The target is an ABM domain-containing protein from the Bacteroidota/Chlorobiota group, and the sequence shown may be a single domain of it.

Target sequence: MSIEYIRFKIGEEHQFNFVQAIREACKIIAAYPECLNYEIIQCEEDTTLFVWRIAWTSTDAHLNGFRKDKIFEPFYQLMQPFISFIQEMNHYNKIV

The binder is a minibinder of 88 residues, which starts as: DDDDDEDDYYEEGDYNFYDVQALFFIKLNEIKEKYGHLLTKKQKKKLIKKLLKKFKKKLREAAENEVSEEILKKFVRKLYRKAVKKLV

The site combines a largely hydrophobic helical surface of the target (Phe72, Tyr76, Ile83) with a stretch running from Ser84 into a strand (Ile86, Gln87, Glu88, Met89), and has Arg67 to one side. The starting design meets it mainly with its second helix. All structures and effects here are computed, and none has been confirmed by experiment. Substitutions are always in the binder, and each mutant is made from and compared with the current lead, initially the starting design.

Q: What happens with leucine in place of Asp5 and proline in place of Tyr15?

A: Predicted affinity rises sharply, and this mutant becomes the current lead, carrying both substitutions forward. Loop residue Tyr15 only grazed target Tyr76, whereas proline packs against target Phe72 and Tyr76. Its compact, rigid ring may suit these aromatics and steady the loop. The pose shifts, and the binder gives up contacts from Gln21 to target Ile83 and from Lys86 to target Ser84. Position 5, in the first helix, has no lasting contact either way, but its share cannot be separated.

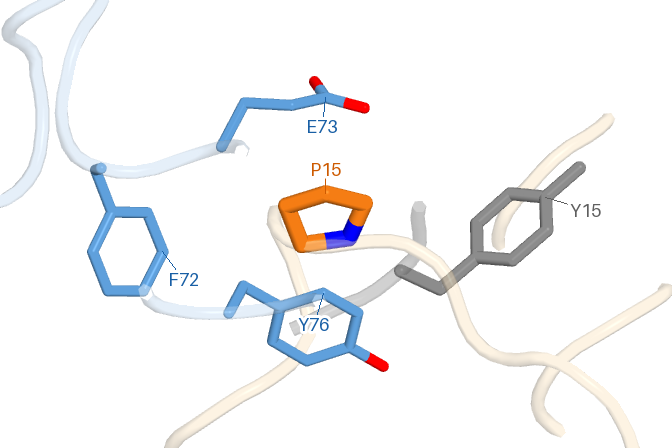
Proline in place of Tyr15 near target Phe72, Glu73 and Tyr76, with the old side chain gray, the new one orange and target residues blue. In every panel, a dashed line is a polar contact in that particular model; only those that persist from model to model count as bonds in the text.

Q: How does the binder fare with valine in place of Ala22 and leucine in place of Glu33?

A: The pair is expected to reduce affinity greatly. In the second helix, Ala22 rests on target Met89, and valine also reaches target Ile86. The pose shifts and other contacts appear, yet extra bulk may keep the helix from seating well. Neither residue at 33 holds a contact.

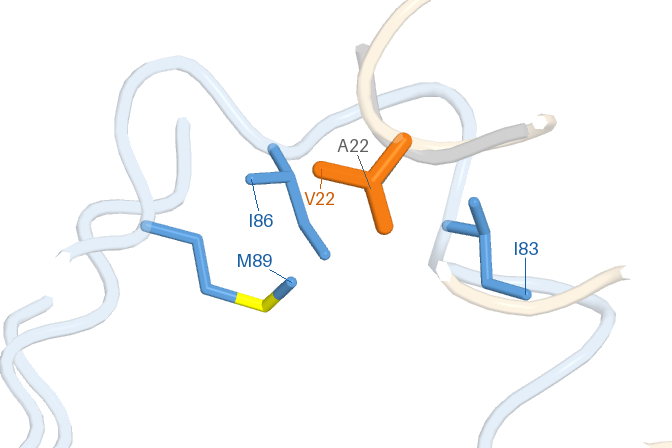
Valine in place of Ala22, with target Ile83, Ile86 and Met89.

Q: What about glutamine in place of Glu12 and tyrosine in place of Pro15?

A: The calculation strongly disfavors it. Loop position 12 loses its faint contact with target Gln80, and restoring tyrosine removes the packing on target Phe72 and Tyr76. The shifted pose gains a salt bridge from binder Asp14 to target Lys68, evidently too little compensation. This supports a role for proline without isolating it.

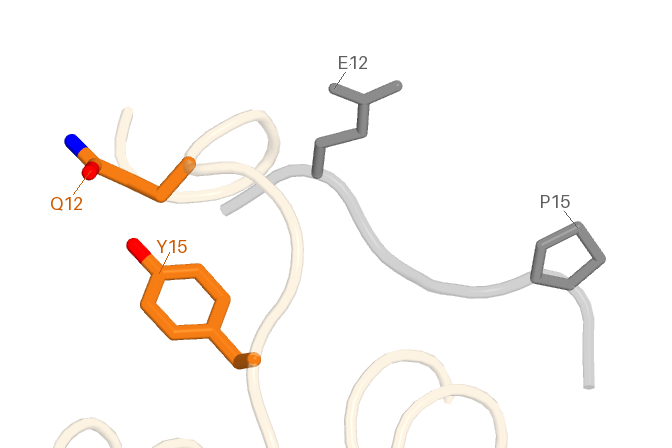
Glutamine in place of Glu12 and tyrosine in place of Pro15, with no target residue near enough to draw.

Q: What follows from phenylalanine in place of Asp19 and proline in place of Ile26?

A: This mutant is far less likely to bind, by the model, and finds no reliable pose. Asp19 formed a salt bridge with target Arg67, which phenylalanine cannot make. Ile26 lay against target Ile86, Gln87 and Glu88, and proline there may also bend the second helix.

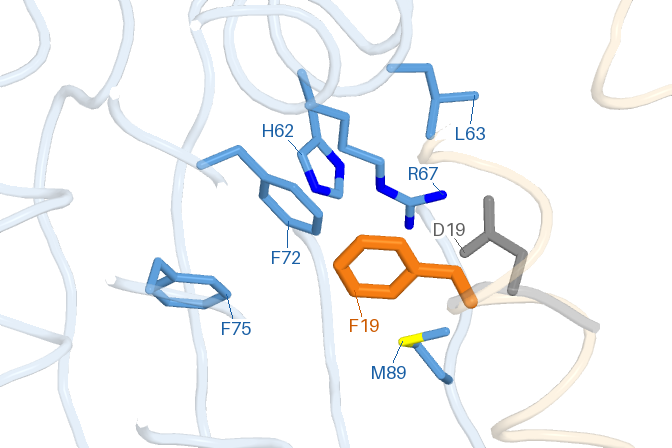
Phenylalanine in place of Asp19, with target Leu63, Arg67, Phe72 and Met89.

Q: What is the effect of glycine in place of Pro15 and phenylalanine in place of Ile26?

A: Predicted affinity falls steeply, and the binder's placement becomes uncertain. Glycine has no ring to lay on target Phe72 and Tyr76 and probably loosens the loop. Phenylalanine may fit poorly against the target strand where isoleucine sat.

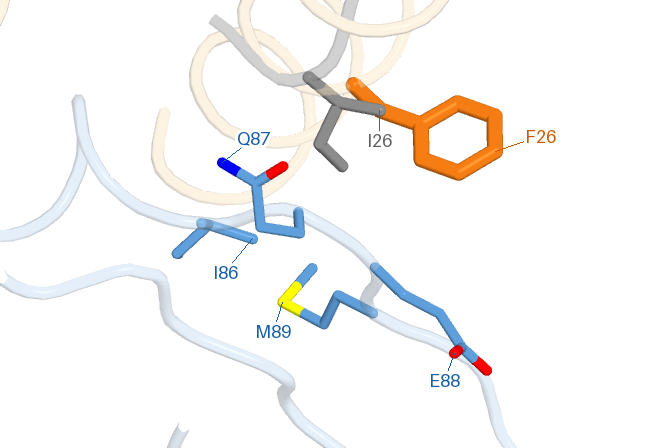
Phenylalanine in place of Ile26, with target Ile86, Gln87, Glu88 and Met89.

Q: How do methionine in place of Tyr10 and serine in place of Tyr18 compare with the current lead?

A: They are heavily disfavored by the calculation. In the loop, methionine keeps the packing on target Gln80. In the second helix, Tyr18 spanned target Arg67, Phe72, Tyr76, Ile83 and Met89. Serine hydrogen-bonds to that arginine and still meets both aromatics, but no longer reaches Ile83 or Met89, so lost hydrophobic coverage is the likelier cause.

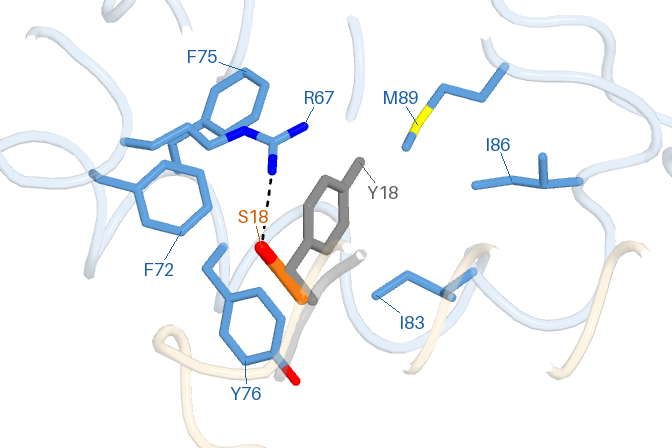
Serine in place of Tyr18, with target Arg67, Phe72, Tyr76, Ile83 and Met89.

Q: What comes of leucine in place of Asn16 and aspartate in place of Asn29?

A: A large drop in affinity is predicted. Loop position 16 stays out of steady contact. Asn29, in the second helix, hydrogen-bonded to the target backbone at Ser84 and Ile86 and packed on Gln87, which aspartate merely brushes. Aspartate has a similar shape but cannot donate hydrogen bonds to backbone carbonyls, a plausible explanation.

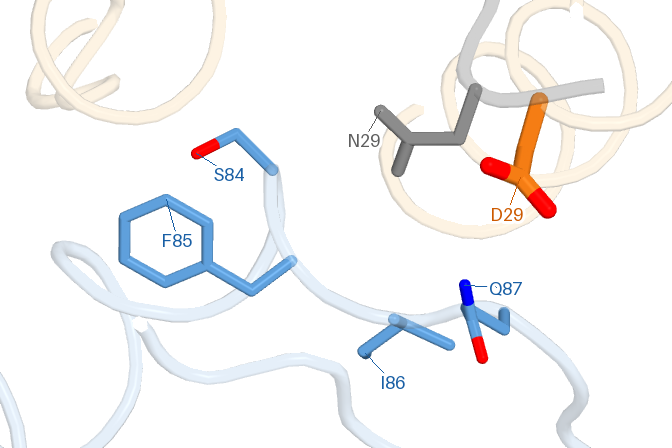
Aspartate in place of Asn29, with target Ser84, Phe85, Ile86 and Gln87.

Q: What happens with aspartate in place of Gly13 and tyrosine in place of Phe25?

A: Predicted affinity falls. Loop residue Gly13 lightly touched target Tyr76 and Gln80, while aspartate hydrogen-bonds to and packs on that tyrosine. In the second helix, Tyr25 keeps phenylalanine's packing on target Ile83 and Ser84. The pose shifts and adds contacts, so the contacts leave the loss unexplained.

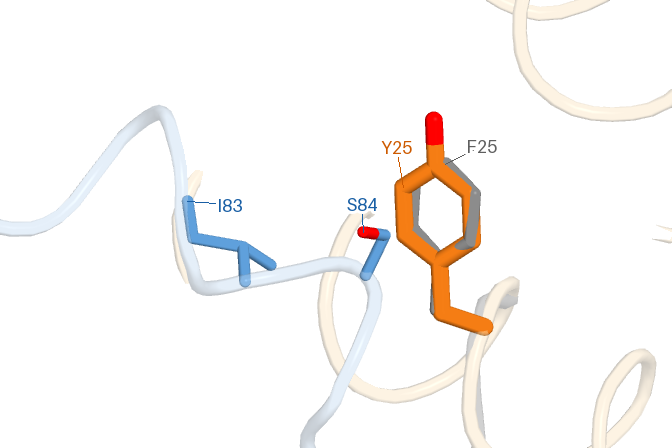
Tyrosine in place of Phe25, with target Ile83 and Ser84.

Q: How does the model treat glycine in place of Pro15 with glutamate in place of Asn29?

A: Binding becomes much less likely by the model, with no dependable pose. Glycine again removes the ring that met target Phe72 and Tyr76. Glutamate is longer than asparagine and lacks its amide donor for the target backbone. Either could be responsible.

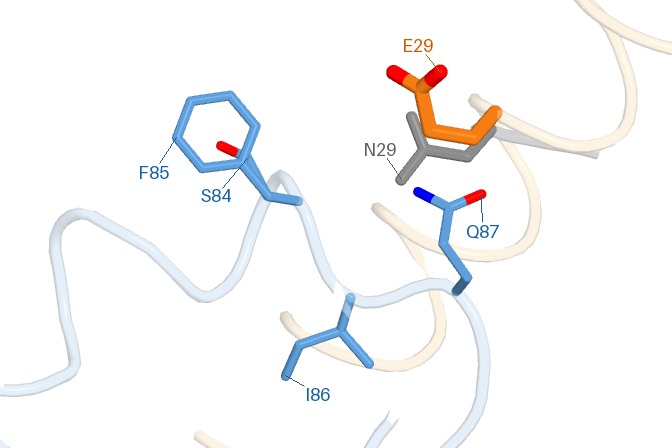
Glutamate in place of Asn29, with target Ser84, Phe85, Ile86 and Gln87.

Q: What about tyrosine in place of Glu11 and phenylalanine in place of Ile26?

A: These are expected to reduce affinity severely, and no convincing complex emerges. Loop residue Glu11 only skimmed target Gln80. Both mutants carrying Phe26 lose their pose, suggesting that the ring is too bulky beside target Ile86, Gln87 and Glu88, though it is never tested alone.

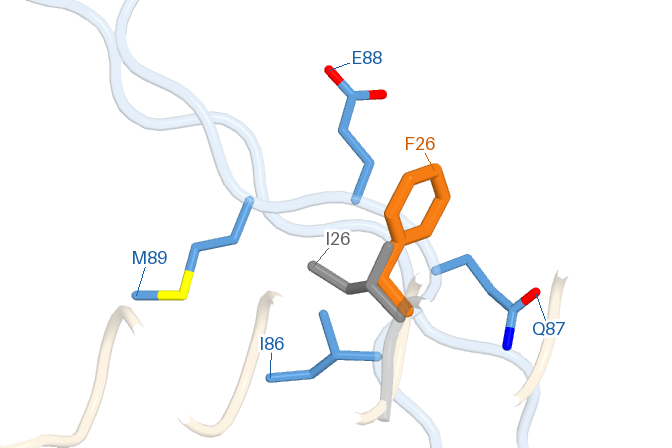
Phenylalanine in place of Ile26, with target Ile86, Gln87, Glu88 and Met89.

Q: What results from leucine in place of Pro15 and tryptophan in place of Gln21?

A: The calculation strongly disfavors this mutant and cannot place it with confidence. Leucine is hydrophobic but lacks proline's backbone constraint. Gln21, in the second helix, hydrogen-bonded to target Tyr76, and tryptophan may be too large to fill that role.

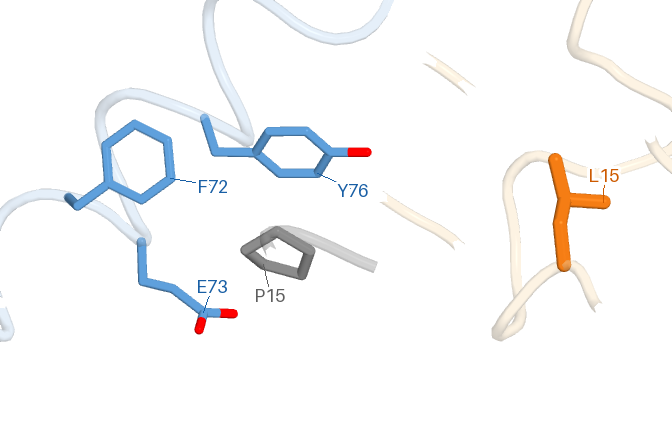
Leucine in place of Pro15, with target Phe72, Glu73 and Tyr76.

Q: What is the outcome of serine in place of Glu11 and threonine in place of Tyr18?

A: Predicted affinity drops a long way. Position 11 still just grazes target Gln80. Threonine keeps target Phe72 and Tyr76 but loses Arg67, Ile83 and Met89, while binder Glu6 picks up target Ser84. As with serine at 18, a small side chain seems unable to cover this broad patch.

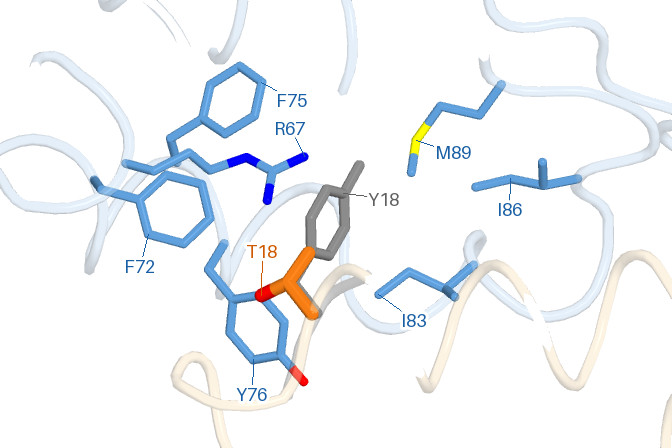
Threonine in place of Tyr18, with target Arg67, Phe72, Tyr76, Ile83 and Met89.

Q: How do methionine in place of Gly13 and glutamine in place of Glu33 fare?

A: The mutant is less likely to bind, by the model. Like glycine, methionine makes only passing contact with target Tyr76 and Gln80, and Gln33 brushes target Gln87. These contacts offer no clear reason, though the loop may prefer glycine's backbone freedom.

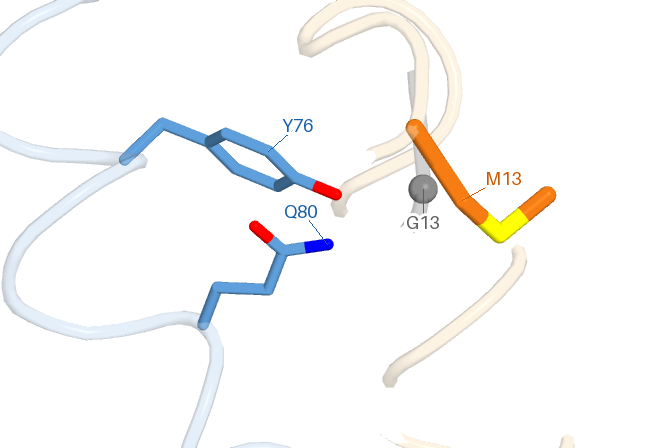
Methionine in place of Gly13, with target Tyr76 and Gln80.

Q: What happens with tyrosine in place of Phe25 and lysine in place of Glu33?

A: This combination is expected to reduce affinity. Tyr25 still packs on target Ile83 and Ser84, Lys33 makes no steady contact, and the binder's Glu11 backbone gains a hydrogen bond to target Gln80. The contacts show no cause, but both Tyr25 mutants lose ground, so the added hydroxyl may be unwelcome.

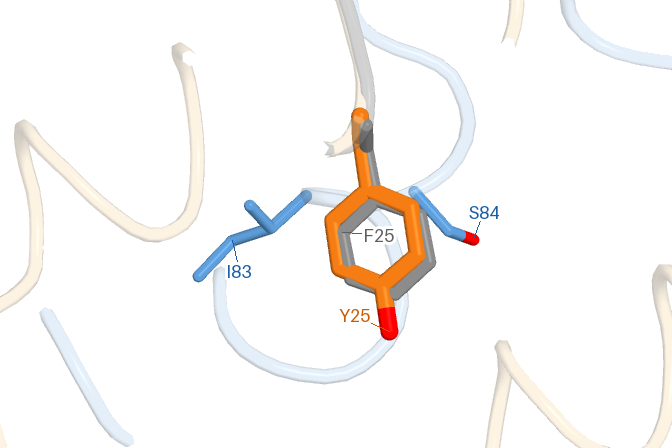
Tyrosine in place of Phe25, with target Ile83 and Ser84.

Q: What about histidine in place of Phe25 and threonine in place of Asn29?

A: Predicted affinity falls sharply. Histidine keeps the contacts with target Ile83 and Ser84, using a smaller, more polar ring. Threonine loses both hydrogen bonds to the target backbone and hardly meets target Gln87, probably because it lacks asparagine's reach.

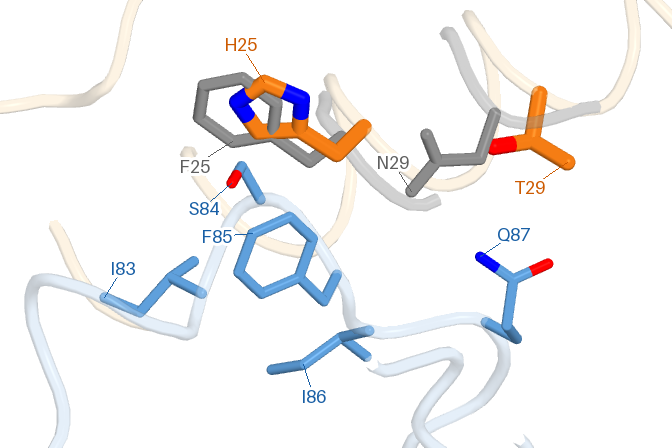
Histidine in place of Phe25 and threonine in place of Asn29, with target Ile83, Ser84, Ile86 and Gln87.

Q: What follows from glutamine in place of Asp14 and tryptophan in place of Asn29?

A: The pair is heavily disfavored by the calculation, leaving the pose unresolved. Loop residue Asp14 had only marginal contact with target Tyr76. The likelier culprit is tryptophan, a bulky ring where a small amide bonded to the target backbone.

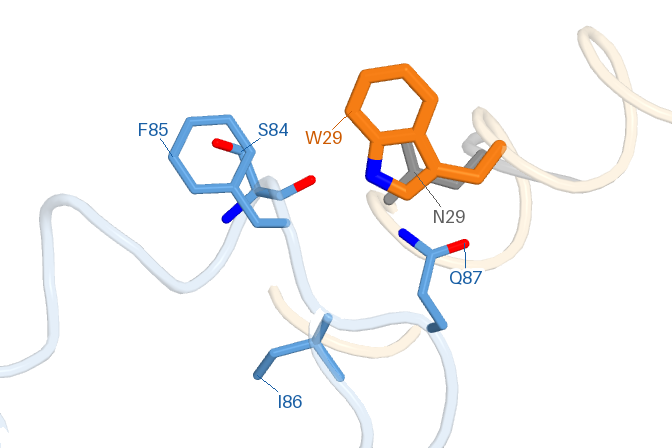
Tryptophan in place of Asn29, with target Ser84, Phe85, Ile86 and Gln87.

Q: What is the effect of alanine in place of Phe25 and methionine in place of Glu33?

A: A major loss of affinity is expected. Alanine keeps target Ser84 but loses Ile83, and Met33 holds no contact. The pose shifts, and despite gains elsewhere, binder Asn29 loses both hydrogen bonds to the target backbone. The phenyl ring may therefore help position its neighbor.

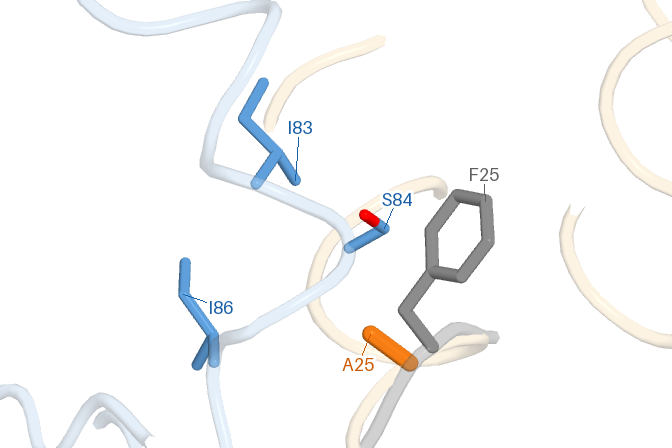
Alanine in place of Phe25, with target Ile83, Ser84 and Ile86.

Q: How does the binder fare with glutamate in place of Asp7 and glycine in place of Glu66?

A: Predicted affinity rises, and the current lead takes on both substitutions. Neither position 7, in the first helix, nor 66, in a loop, steadily touches the target before or after, and binder Pro15 loses target Phe72. The contacts do not explain the gain, which may come from the binder's own conformation.

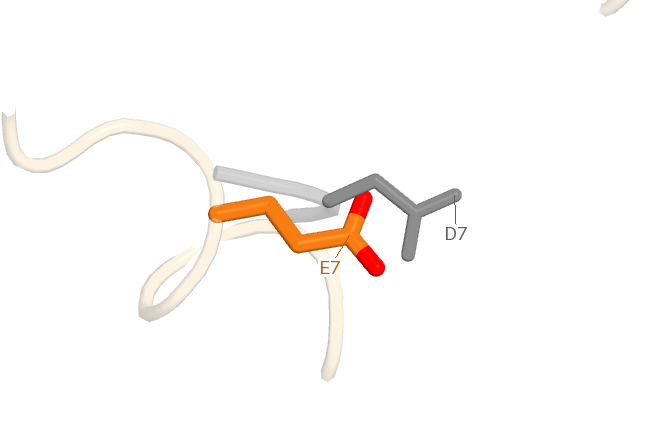
Glutamate in place of Asp7, with no target residue near enough to draw.

Q: What comes of histidine in place of Phe25 and leucine in place of Ile26?

A: The mutant is far less likely to bind, by the model. Histidine retains target Ile83 and Ser84, but leucine keeps only target Gln87, losing Ile86 and Glu88, so branching may matter at 26. Binder Pro15 regains target Phe72, while binder Asp8 loses its hydrogen bond to target Ser84 and binder Tyr9 loses target His14.

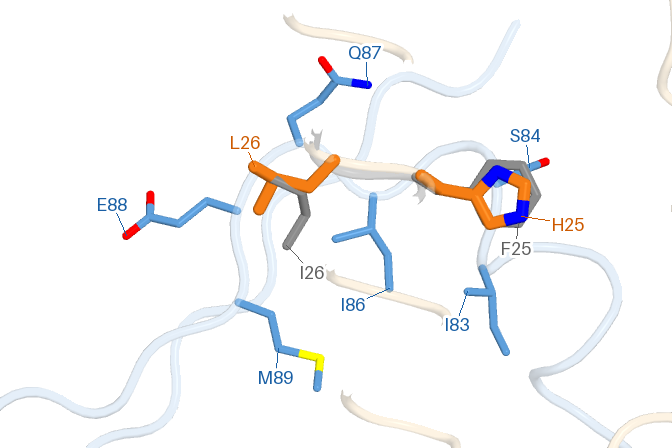
Histidine in place of Phe25 and leucine in place of Ile26, with target Ile83, Ser84, Ile86, Gln87 and Glu88.

The best design overall carries Leu5, Glu7, Pro15 and Gly66. The calculation favors it far above the start and models its interface with confidence.

Final sequence: DDDDLEEDYYEEGDPNFYDVQALFFIKLNEIKEKYGHLLTKKQKKKLIKKLLKKFKKKLREAAENGVSEEILKKFVRKLYRKAVKKLV

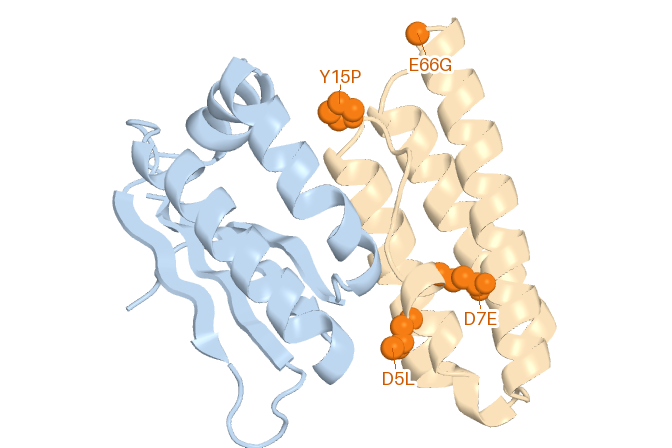
The final complex, with the target pale blue, the binder pale orange and side chains that differ from the start as orange spheres.

Since substitutions come in pairs, preferences at single positions are inferences. The predictions favor a second helix with a large aromatic at 18 across the target's hydrophobic patch, an acid at 19 for target Arg67, glutamine at 21 for target Tyr76, and a small residue at 22 over target Met89. Further along, they favor phenylalanine at 25 on target Ile83, isoleucine at 26 against the strand, and asparagine at 29 for the target backbone at Ser84 and Ile86.

In the preceding loop, they favor glycine at 13 and proline at 15, the latter against target Tyr76. The final model also has binder Tyr9 hydrogen-bonding to target His14 and Asn17 and packing on Pro81, Phe82 and Phe85, with binder Tyr10 against target Gln80 and Ile83.

The predictions argue against shrinking 18 or 25, polar rings at 25, added bulk at 22 or 26, proline within the second helix, and replacing Pro15 or Asn29. Extra contacts alone do not mean higher predicted affinity on this target.